The target is a bacterial transcriptional regulator of the PadR family. The site spans a helical face and the adjoining strands, and the binder is a helical minibinder of 79 residues.

Target sequence: MNFKGTLPTLILEALQQEPSHGYRIAQQIKERSQGVLDFKEGTLYPALHKLENEGQVESYDAVESGRQRRYYRITKTGRKTLAKDRAEWHELSRAVTAILGEA

Starting binder: EPVNEDEAIDAVDLYYEIWYGLKSGKETPETLAAKERNIAPLLPSPASRRWALDRIKARGNRDLADAFEAFIVNYIEAQ

Structure prediction before any mutation:
């Protein structure tokens, strides 16, 4: 599974923790992966847009400390997708490890 | 002159928000103008502007980096 294929799932996971703006989502993914998953903003924002069009996240503008910011939050549909994606990842990870980790 | 990295990061994120918001049709002239005004105070010095531009360049979107550099020259520095 390539890293681009997992990005929507990782966005949903980050937003399950709390609503967030775009840079913060990328920062969370990088931090929680110990720097391994460093997605560019140019990859992240299109993925957010696609998830929004599919109804898995939604955006809203909020003014905080005098600044207008765009926040994203996971929807109920997004939570269902995340749960399915996590289960599929665990199953795939076990299968791949059974093949590659038997040296 | 130390760069306030928290403010510079906010500026970078606001510019990404503008860039992709325009592509997705989520900005109006009013919201665009408001966000542009919010960026300038976050990049008060040449050092902070260079830091922000370098960050955008390091993360690989050339068209966005060119647009941000033009924004710095035409909106922030052109007073």
């Amino acid at each position: 599974m390539n890293f681009k294929g997992t990005l929507p799932t990782l966005i949903l996971e980050a937003l399950q923790q709390e609503p967030s703006h775009g840079y913060r989502i990328a920062q969370q993914i990088k931090e929680r992966s110990q720097g391994v998953l460093d997605f560019k903003e140019g990859t992240l924002y299109p993925a957010l847009h696609k998830l929004e069009n599919e109804g898995q996240v939604e955006s809203y503008d909020a003014v905080e400390s005098g600044r207008q910011r765009r926040y994203y939050r996971i929807t109920k549909t997004g939570r269902k997708t995340l749960a399915k994606d996590r289960a599929e990842w665990h199953e795939l990870s076990r299968a791949v490890t059974a093949i590659l980790g038997e040296a | 002159e130390p760069v306030n990295e928290d403010e510079a990061i906010d500026a970078v994120d606001l510019y990404y928000e503008i860039w992709y918001g325009l592509k997705s049709g989520k900005e109006t002239p009013e919201t665009l103008a408001a966000k542009e005004r919010n960026i300038a105070p976050l990049l008060p010095s040449p050092a902070s502007r260079r830091w922000a531009l370098d960050r955008i360049k390091a993360r690989g979107n050339r068209d966005l980096a060119d647009a941000f550099e033009a924004f710095i020259v035409n909106y922030i520095e052109a007073q």

The target's helices present Y23, E41, G42, Y45, P46, H49 and E52, while its strands carry D61, Q68 and the basic cluster R67, R69 and R70. Initially, the binder's first helix lays I9, D13, Y16 and Y20 along the helical face, its second runs beside the strands, and its third reaches in with R55 and R59. All structures and binding effects here are computed, not measured.

## Step 1: E17W + R59W

Relative to the start, E17W + R59W weakens the predicted interaction. The binder's E17, on helix 1, only grazes target Y45, R69 and R70, whereas R59 forms salt bridges with target D38 and E41. The tryptophans replace charge with bulk, but the variant has no reliable pose and neither can be blamed alone.

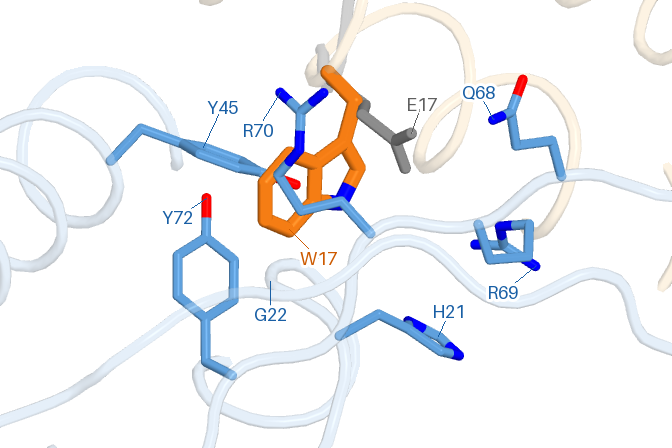
E17W near target Y45, R69 and R70 in superimposed designs, with the old side chain gray, the new one orange and target residues blue. Each close-up shows one of several predicted models, with close polar atoms joined by dashes; the text counts only contacts that most of the models share.

## Step 2: E27T

With E27T, the computed verdict is impaired binding. The binder's E27 sits in the loop after helix 1, just within reach of target R70. The variant cannot be placed with confidence, though a neutral threonine would plausibly forfeit some attraction to that arginine.

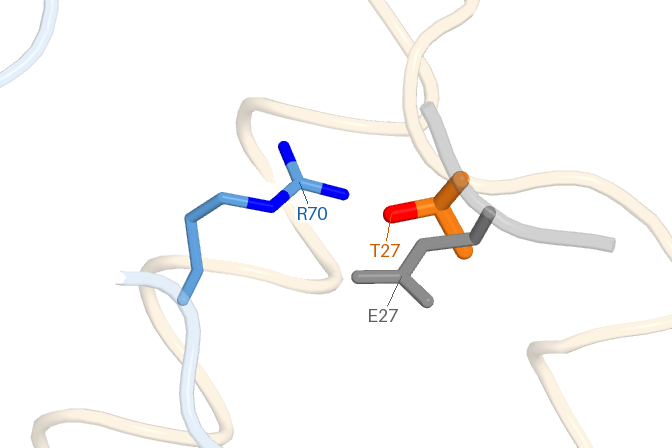
E27T beside target R70.

## Step 3: E17K

Predicted affinity following E17K turns out lower than that of the start. No dependable pose emerges, but the substitution puts a positive charge where the glutamate brushed target R69 and R70, so repulsion is a reasonable suspicion.

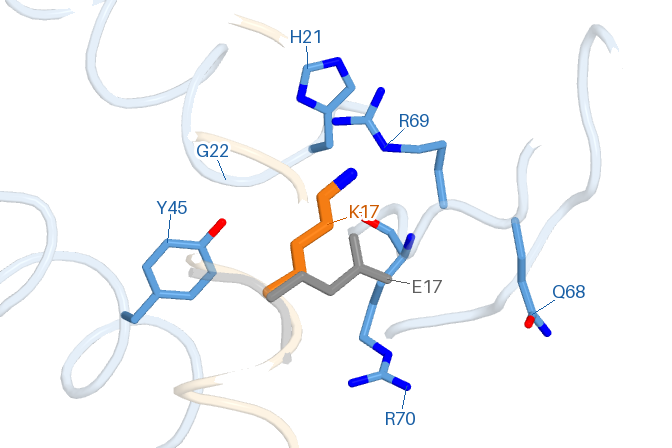
E17K near target Y45, R69 and R70, with the designs superimposed.

## Step 4: Y16R + R59L

Modelled affinity after Y16R + R59L stands below that of the start. The binder gives up an aromatic ring resting on target E41 and Y45, along with the arginine paired with target D38 and E41. The new arrangement is uncertain, and the two effects cannot be separated.

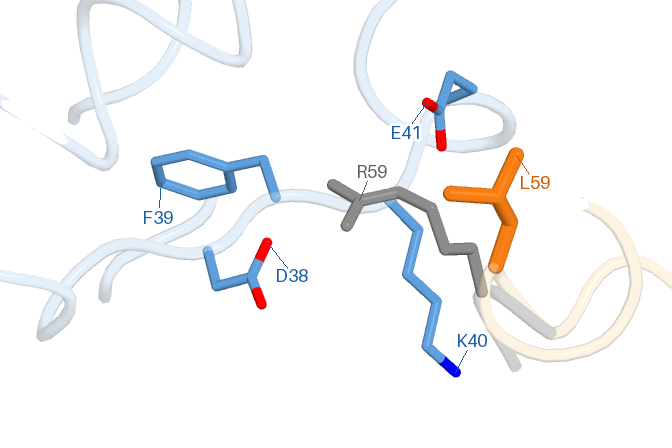
R59L near target D38, F39, K40 and E41, with the designs superimposed.

## Step 5: I9L + Y16H

In the modelled complex, the I9L + Y16H variant binds less favorably than the start. On helix 1, the binder's I9 lies against target Y23 and its Y16 against target E41 and Y45. Either reshaped side chain could disturb that packing, but there is no trustworthy pose to show which.

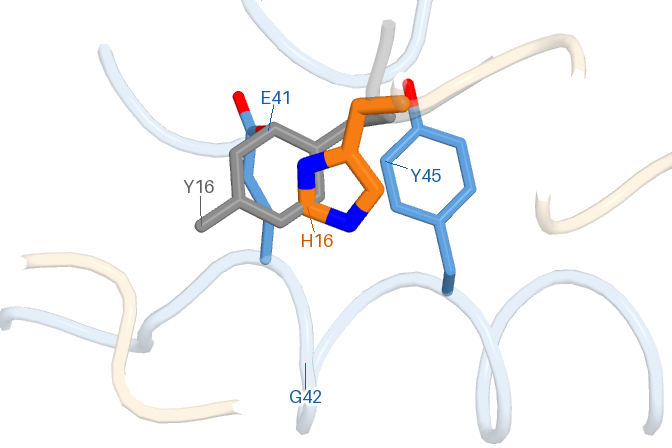
Y16H beside target E41, G42 and Y45.

## Step 6: Y16N

Relative to the start, Y16N makes the predicted interaction stronger. The asparagine still touches target E41 but leaves Y45. Elsewhere, binder E17 gains a salt bridge with target R69, binder S24 hydrogen-bonds to target H49, and binder Y20 trades target P46 for E41. The smaller residue may let helix 1 settle differently. Y16N is carried forward.

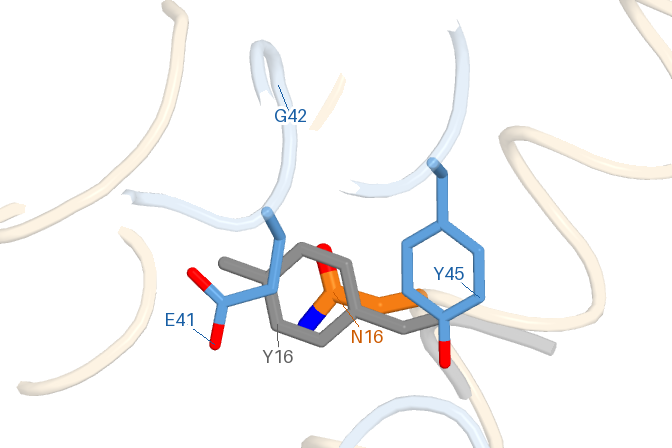
Y16N beside target E41, G42 and Y45.

## Step 7: R59Q

Adding R59Q brings a computed improvement over the best design so far. Helix 3 loses its salt bridges from this position to target D38 and E41, and the glutamine rests against E41 and G42 instead. Binder V12, N16 and Y20 pick up target E41, Y45 and P46 respectively, although Y20 and S24 shed other contacts. A compact polar residue seems to fit well enough to outweigh the lost charge pairing. The design now carries Y16N + R59Q.

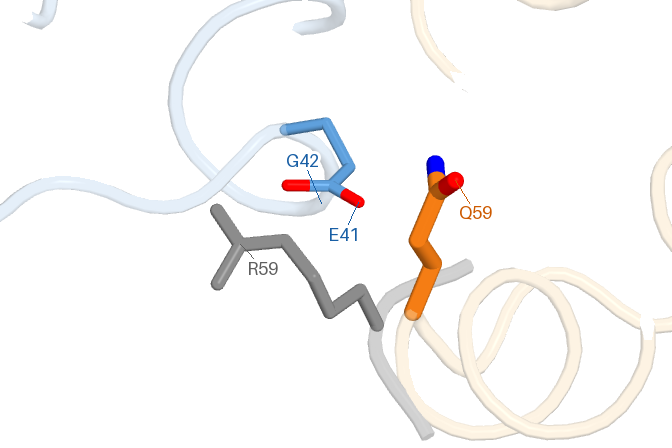
R59Q beside target E41 and G42, with the designs superimposed.

## Step 8: R55Y

Predicted affinity following R55Y turns out far lower. In the best design so far, R55 on binder helix 3 forms a salt bridge with target E41, despite the nearby target K40. Tyrosine cannot supply that charge, which may matter especially with binder R59 gone, although the variant's placement is unresolved.

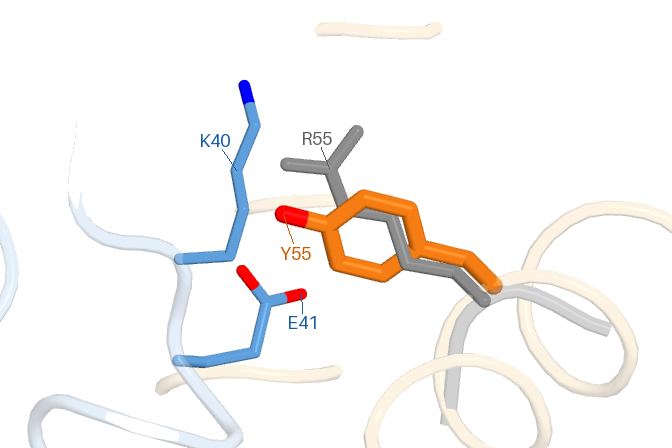
R55Y near target K40 and E41, with the designs superimposed.

## Step 9: L14W

Expected affinity after L14W stands about level with that of the best design so far. The leucine on binder helix 1 touches target R69, and tryptophan spreads onto R67 and Q68 too, while binder T31 loses target D61. Broader coverage brings no evident benefit, and leucine stays.

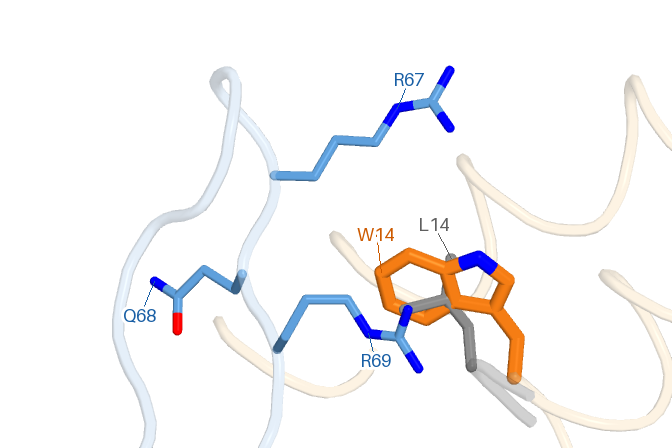
L14W against target R67, Q68 and R69.

## Step 10: E17W

In the computed complex, the E17W variant binds far less favorably than the best design so far. By now binder E17 forms a salt bridge with target R69 and a hydrogen bond to the backbone of R70. No convincing pose is found with tryptophan, which probably cannot replace those polar contacts.

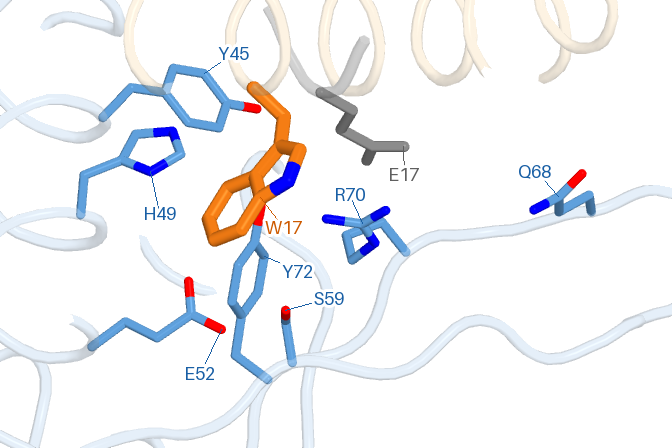
E17W among target Y45, H49, E52, R70 and Y72.

## Step 11: N38L

Relative to the best design so far, N38L leaves the predicted interaction about the same. Both asparagine and leucine lean on target R67 from binder helix 2, suggesting that this contact does not need the amide. The substitution is not kept.

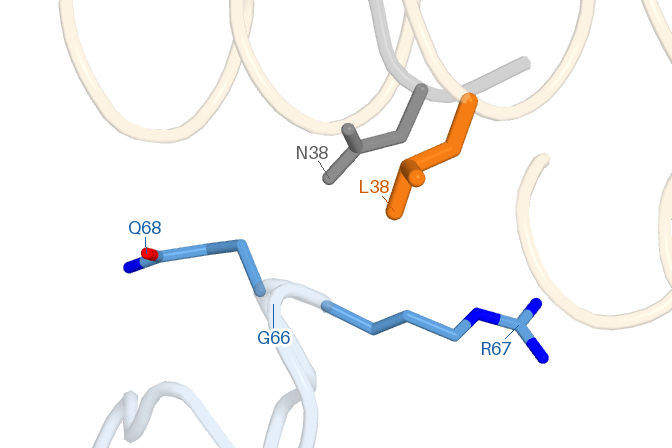
N38L beside target G66, R67 and Q68.

## Step 12: S24K + E27D

With S24K + E27D, the computed verdict is a large impairment. At the end of binder helix 1, S24 hydrogen-bonds to target H49 and E52; lysine lies against them and bonds to target N53 instead. The shorter binder D27 keeps the loop's salt bridge with target R70. The lost serine bonds may contribute, but the contacts do not explain so large a drop.

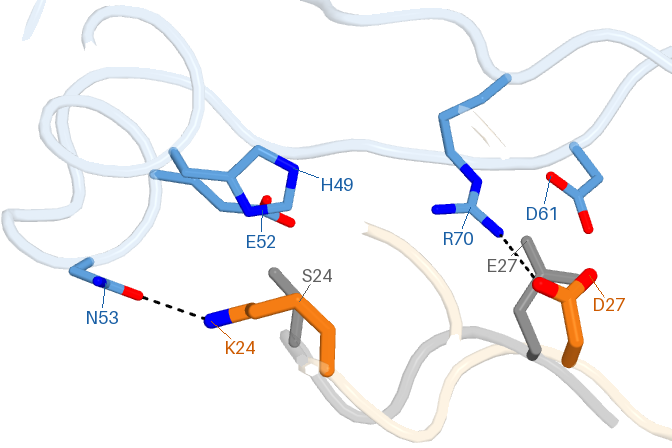
S24K + E27D with target H49, E52, N53, D61 and R70.

## Step 13: I9W + R55N

Modelled affinity following I9W + R55N turns out far below that of the best design so far, with no credible pose. Binder I9 now only skims target Y23, while binder R55 pairs with target E41. Losing that charge fits step 8, but the bulky tryptophan could also be responsible.

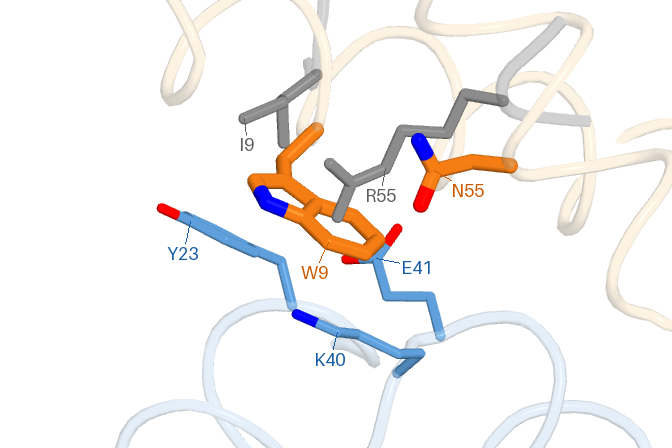
I9W + R55N with target Y23, K40 and E41.

## Step 14: N16W + K35H

Predicted affinity after N16W + K35H stands far below that of the best design so far. Tryptophan adds target G42 to the asparagine's contacts with E41 and Y45. On binder helix 2, histidine loses the lysine's salt bridge with target D61 and scarcely reaches Q68. Binder S24 also loses its hydrogen bond to target H49. The missing salt bridge is a plausible cause, though neither substitution is tested alone.

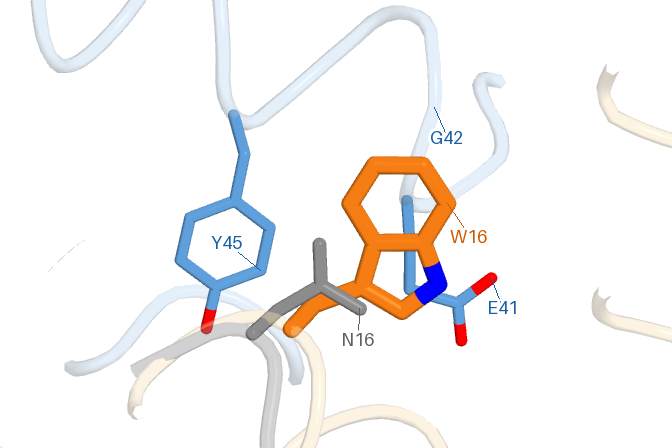
N16W against target E41, G42 and Y45.

## Step 15: K23L

In the modelled complex, the K23L variant binds about as favorably as the best design so far. Near the end of binder helix 1, either side chain makes only glancing contact with target H49, so there seems little to gain or lose. Lysine stays.

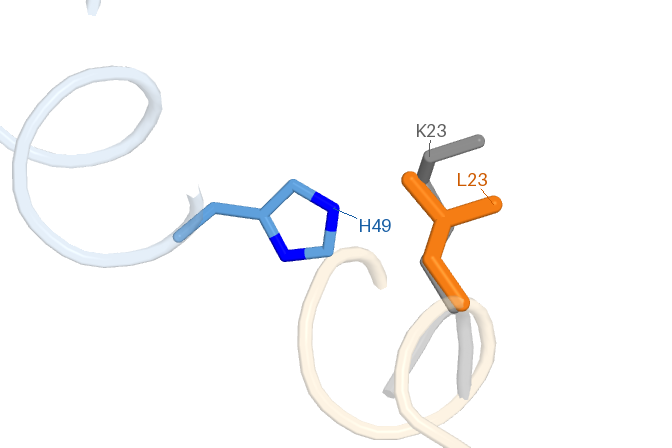
K23L near target H49.

## Step 16: E17S + N38L

Relative to the best design so far, E17S + N38L makes the predicted interaction much weaker, and the pose becomes uncertain. N38L, beside target R67, was neutral alone, so suspicion falls on E17S. Serine lacks the charge and reach with which glutamate engages target R69 and R70, suggesting that bulk was not tryptophan's only problem here.

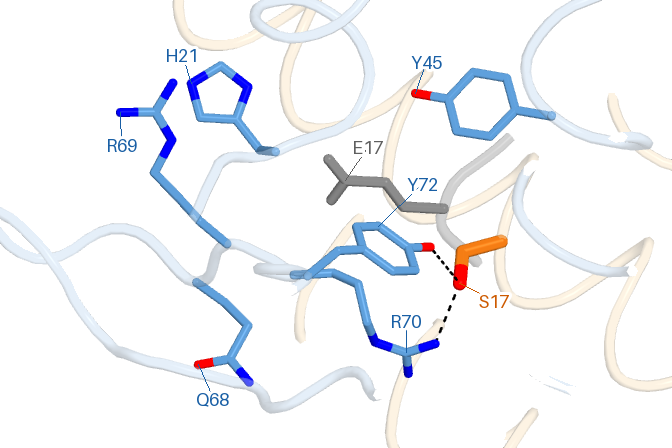
E17S near target Y45, Q68, R69 and R70.

## Step 17: E27K

Introducing E27K brings a severe computed impairment against the best design so far. The binder's loop glutamate forms a salt bridge with target R70 while sitting near target D61. Lysine might suit the aspartate but should repel the arginine. The result suggests that the arginine matters more, although no firm pose confirms it.

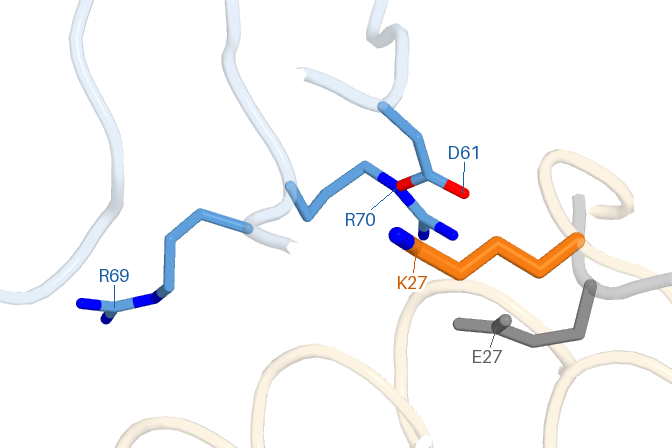
E27K near target D61, R69 and R70, with the designs superimposed.

## Step 18: A34S + R55D

Expected affinity following A34S + R55D turns out far lower than that of the best design so far. Binder A34, on helix 2, hardly meets target Q68, whereas R55D turns the partner of target E41 into a like charge. Repulsion is plausible, but the geometry is unreliable and the serine cannot be excluded.

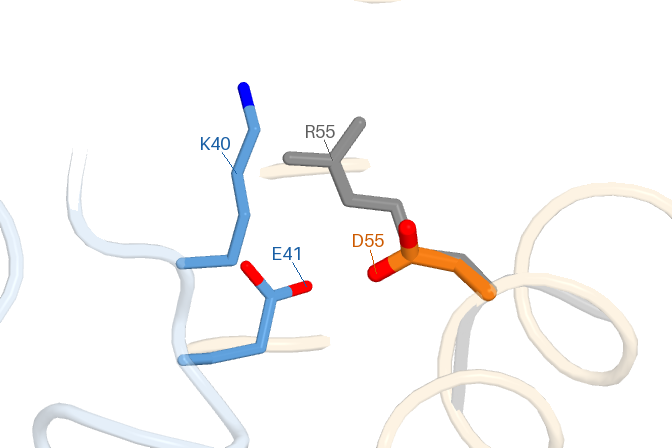
R55D near target K40 and E41, with the designs superimposed.

## Step 19: D10E + N16Y

Predicted affinity after D10E + N16Y stands far above that of the best design so far. On binder helix 1, the longer E10 keeps the salt bridge with target R67 and also reaches target Y23, while the restored Y16 covers target G42 as well as E41 and Y45. The backbone of binder D6 gains a hydrogen bond to target Y23, though binder S24 loses its bond to target H49.

Both substitutions are kept, and neither earns the credit alone. Since asparagine outranked tyrosine in step 6, either the preference at binder position 16 depends on its surroundings or E10 more than offsets the cost.

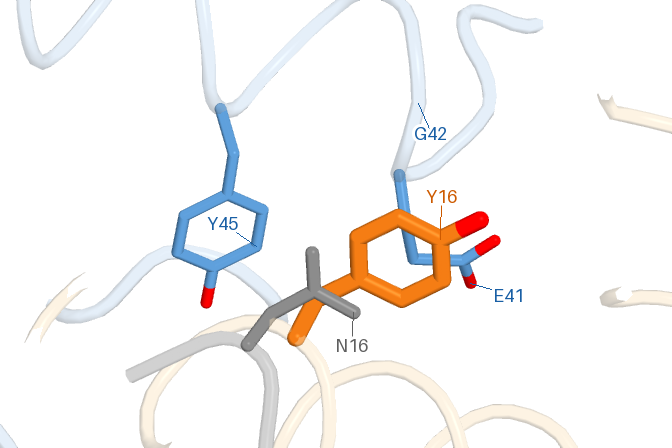
N16Y against target E41, G42 and Y45.

## What the target wants

The best design overall comes from step 19. It differs from the start by D10E + R59Q and is predicted to bind far better, with a confidently modelled interface.

Final binder: EPVNEDEAIEAVDLYYEIWYGLKSGKETPETLAAKERNIAPLLPSPASRRWALDRIKAQGNRDLADAFEAFIVNYIEAQ

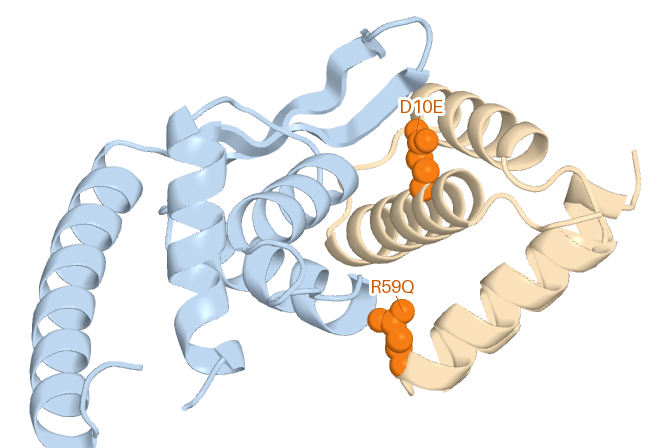
The whole final complex, with the target pale blue, the binder pale orange and side chains that differ from the start as orange spheres.

The predictions favor an acidic binder surface facing the target's arginines: E10 with R67, D13 and E17 with R69, and E27 with R70. Against the target's helical face, they favor aromatic packing from binder Y16 and Y20 around target Y45, although position 16 also accepts asparagine. The roles of binder D13 and Y20 rest on modelled contacts alone, since neither is varied.

Near target E41, the preferred binder combination is a positive R55 and a neutral, polar Q59. Binder K35 supplies a positive partner for target D61. The hydrophobic substitutions tried singly at binder positions 14, 23 and 38 make little predicted difference.

The predictions argue against removing or reversing the charge at binder positions 17, 27 and 55, and against the pairs S24K + E27D and N16W + K35H. Across this site, they favor complementary charge and suitable side-chain length over added bulk.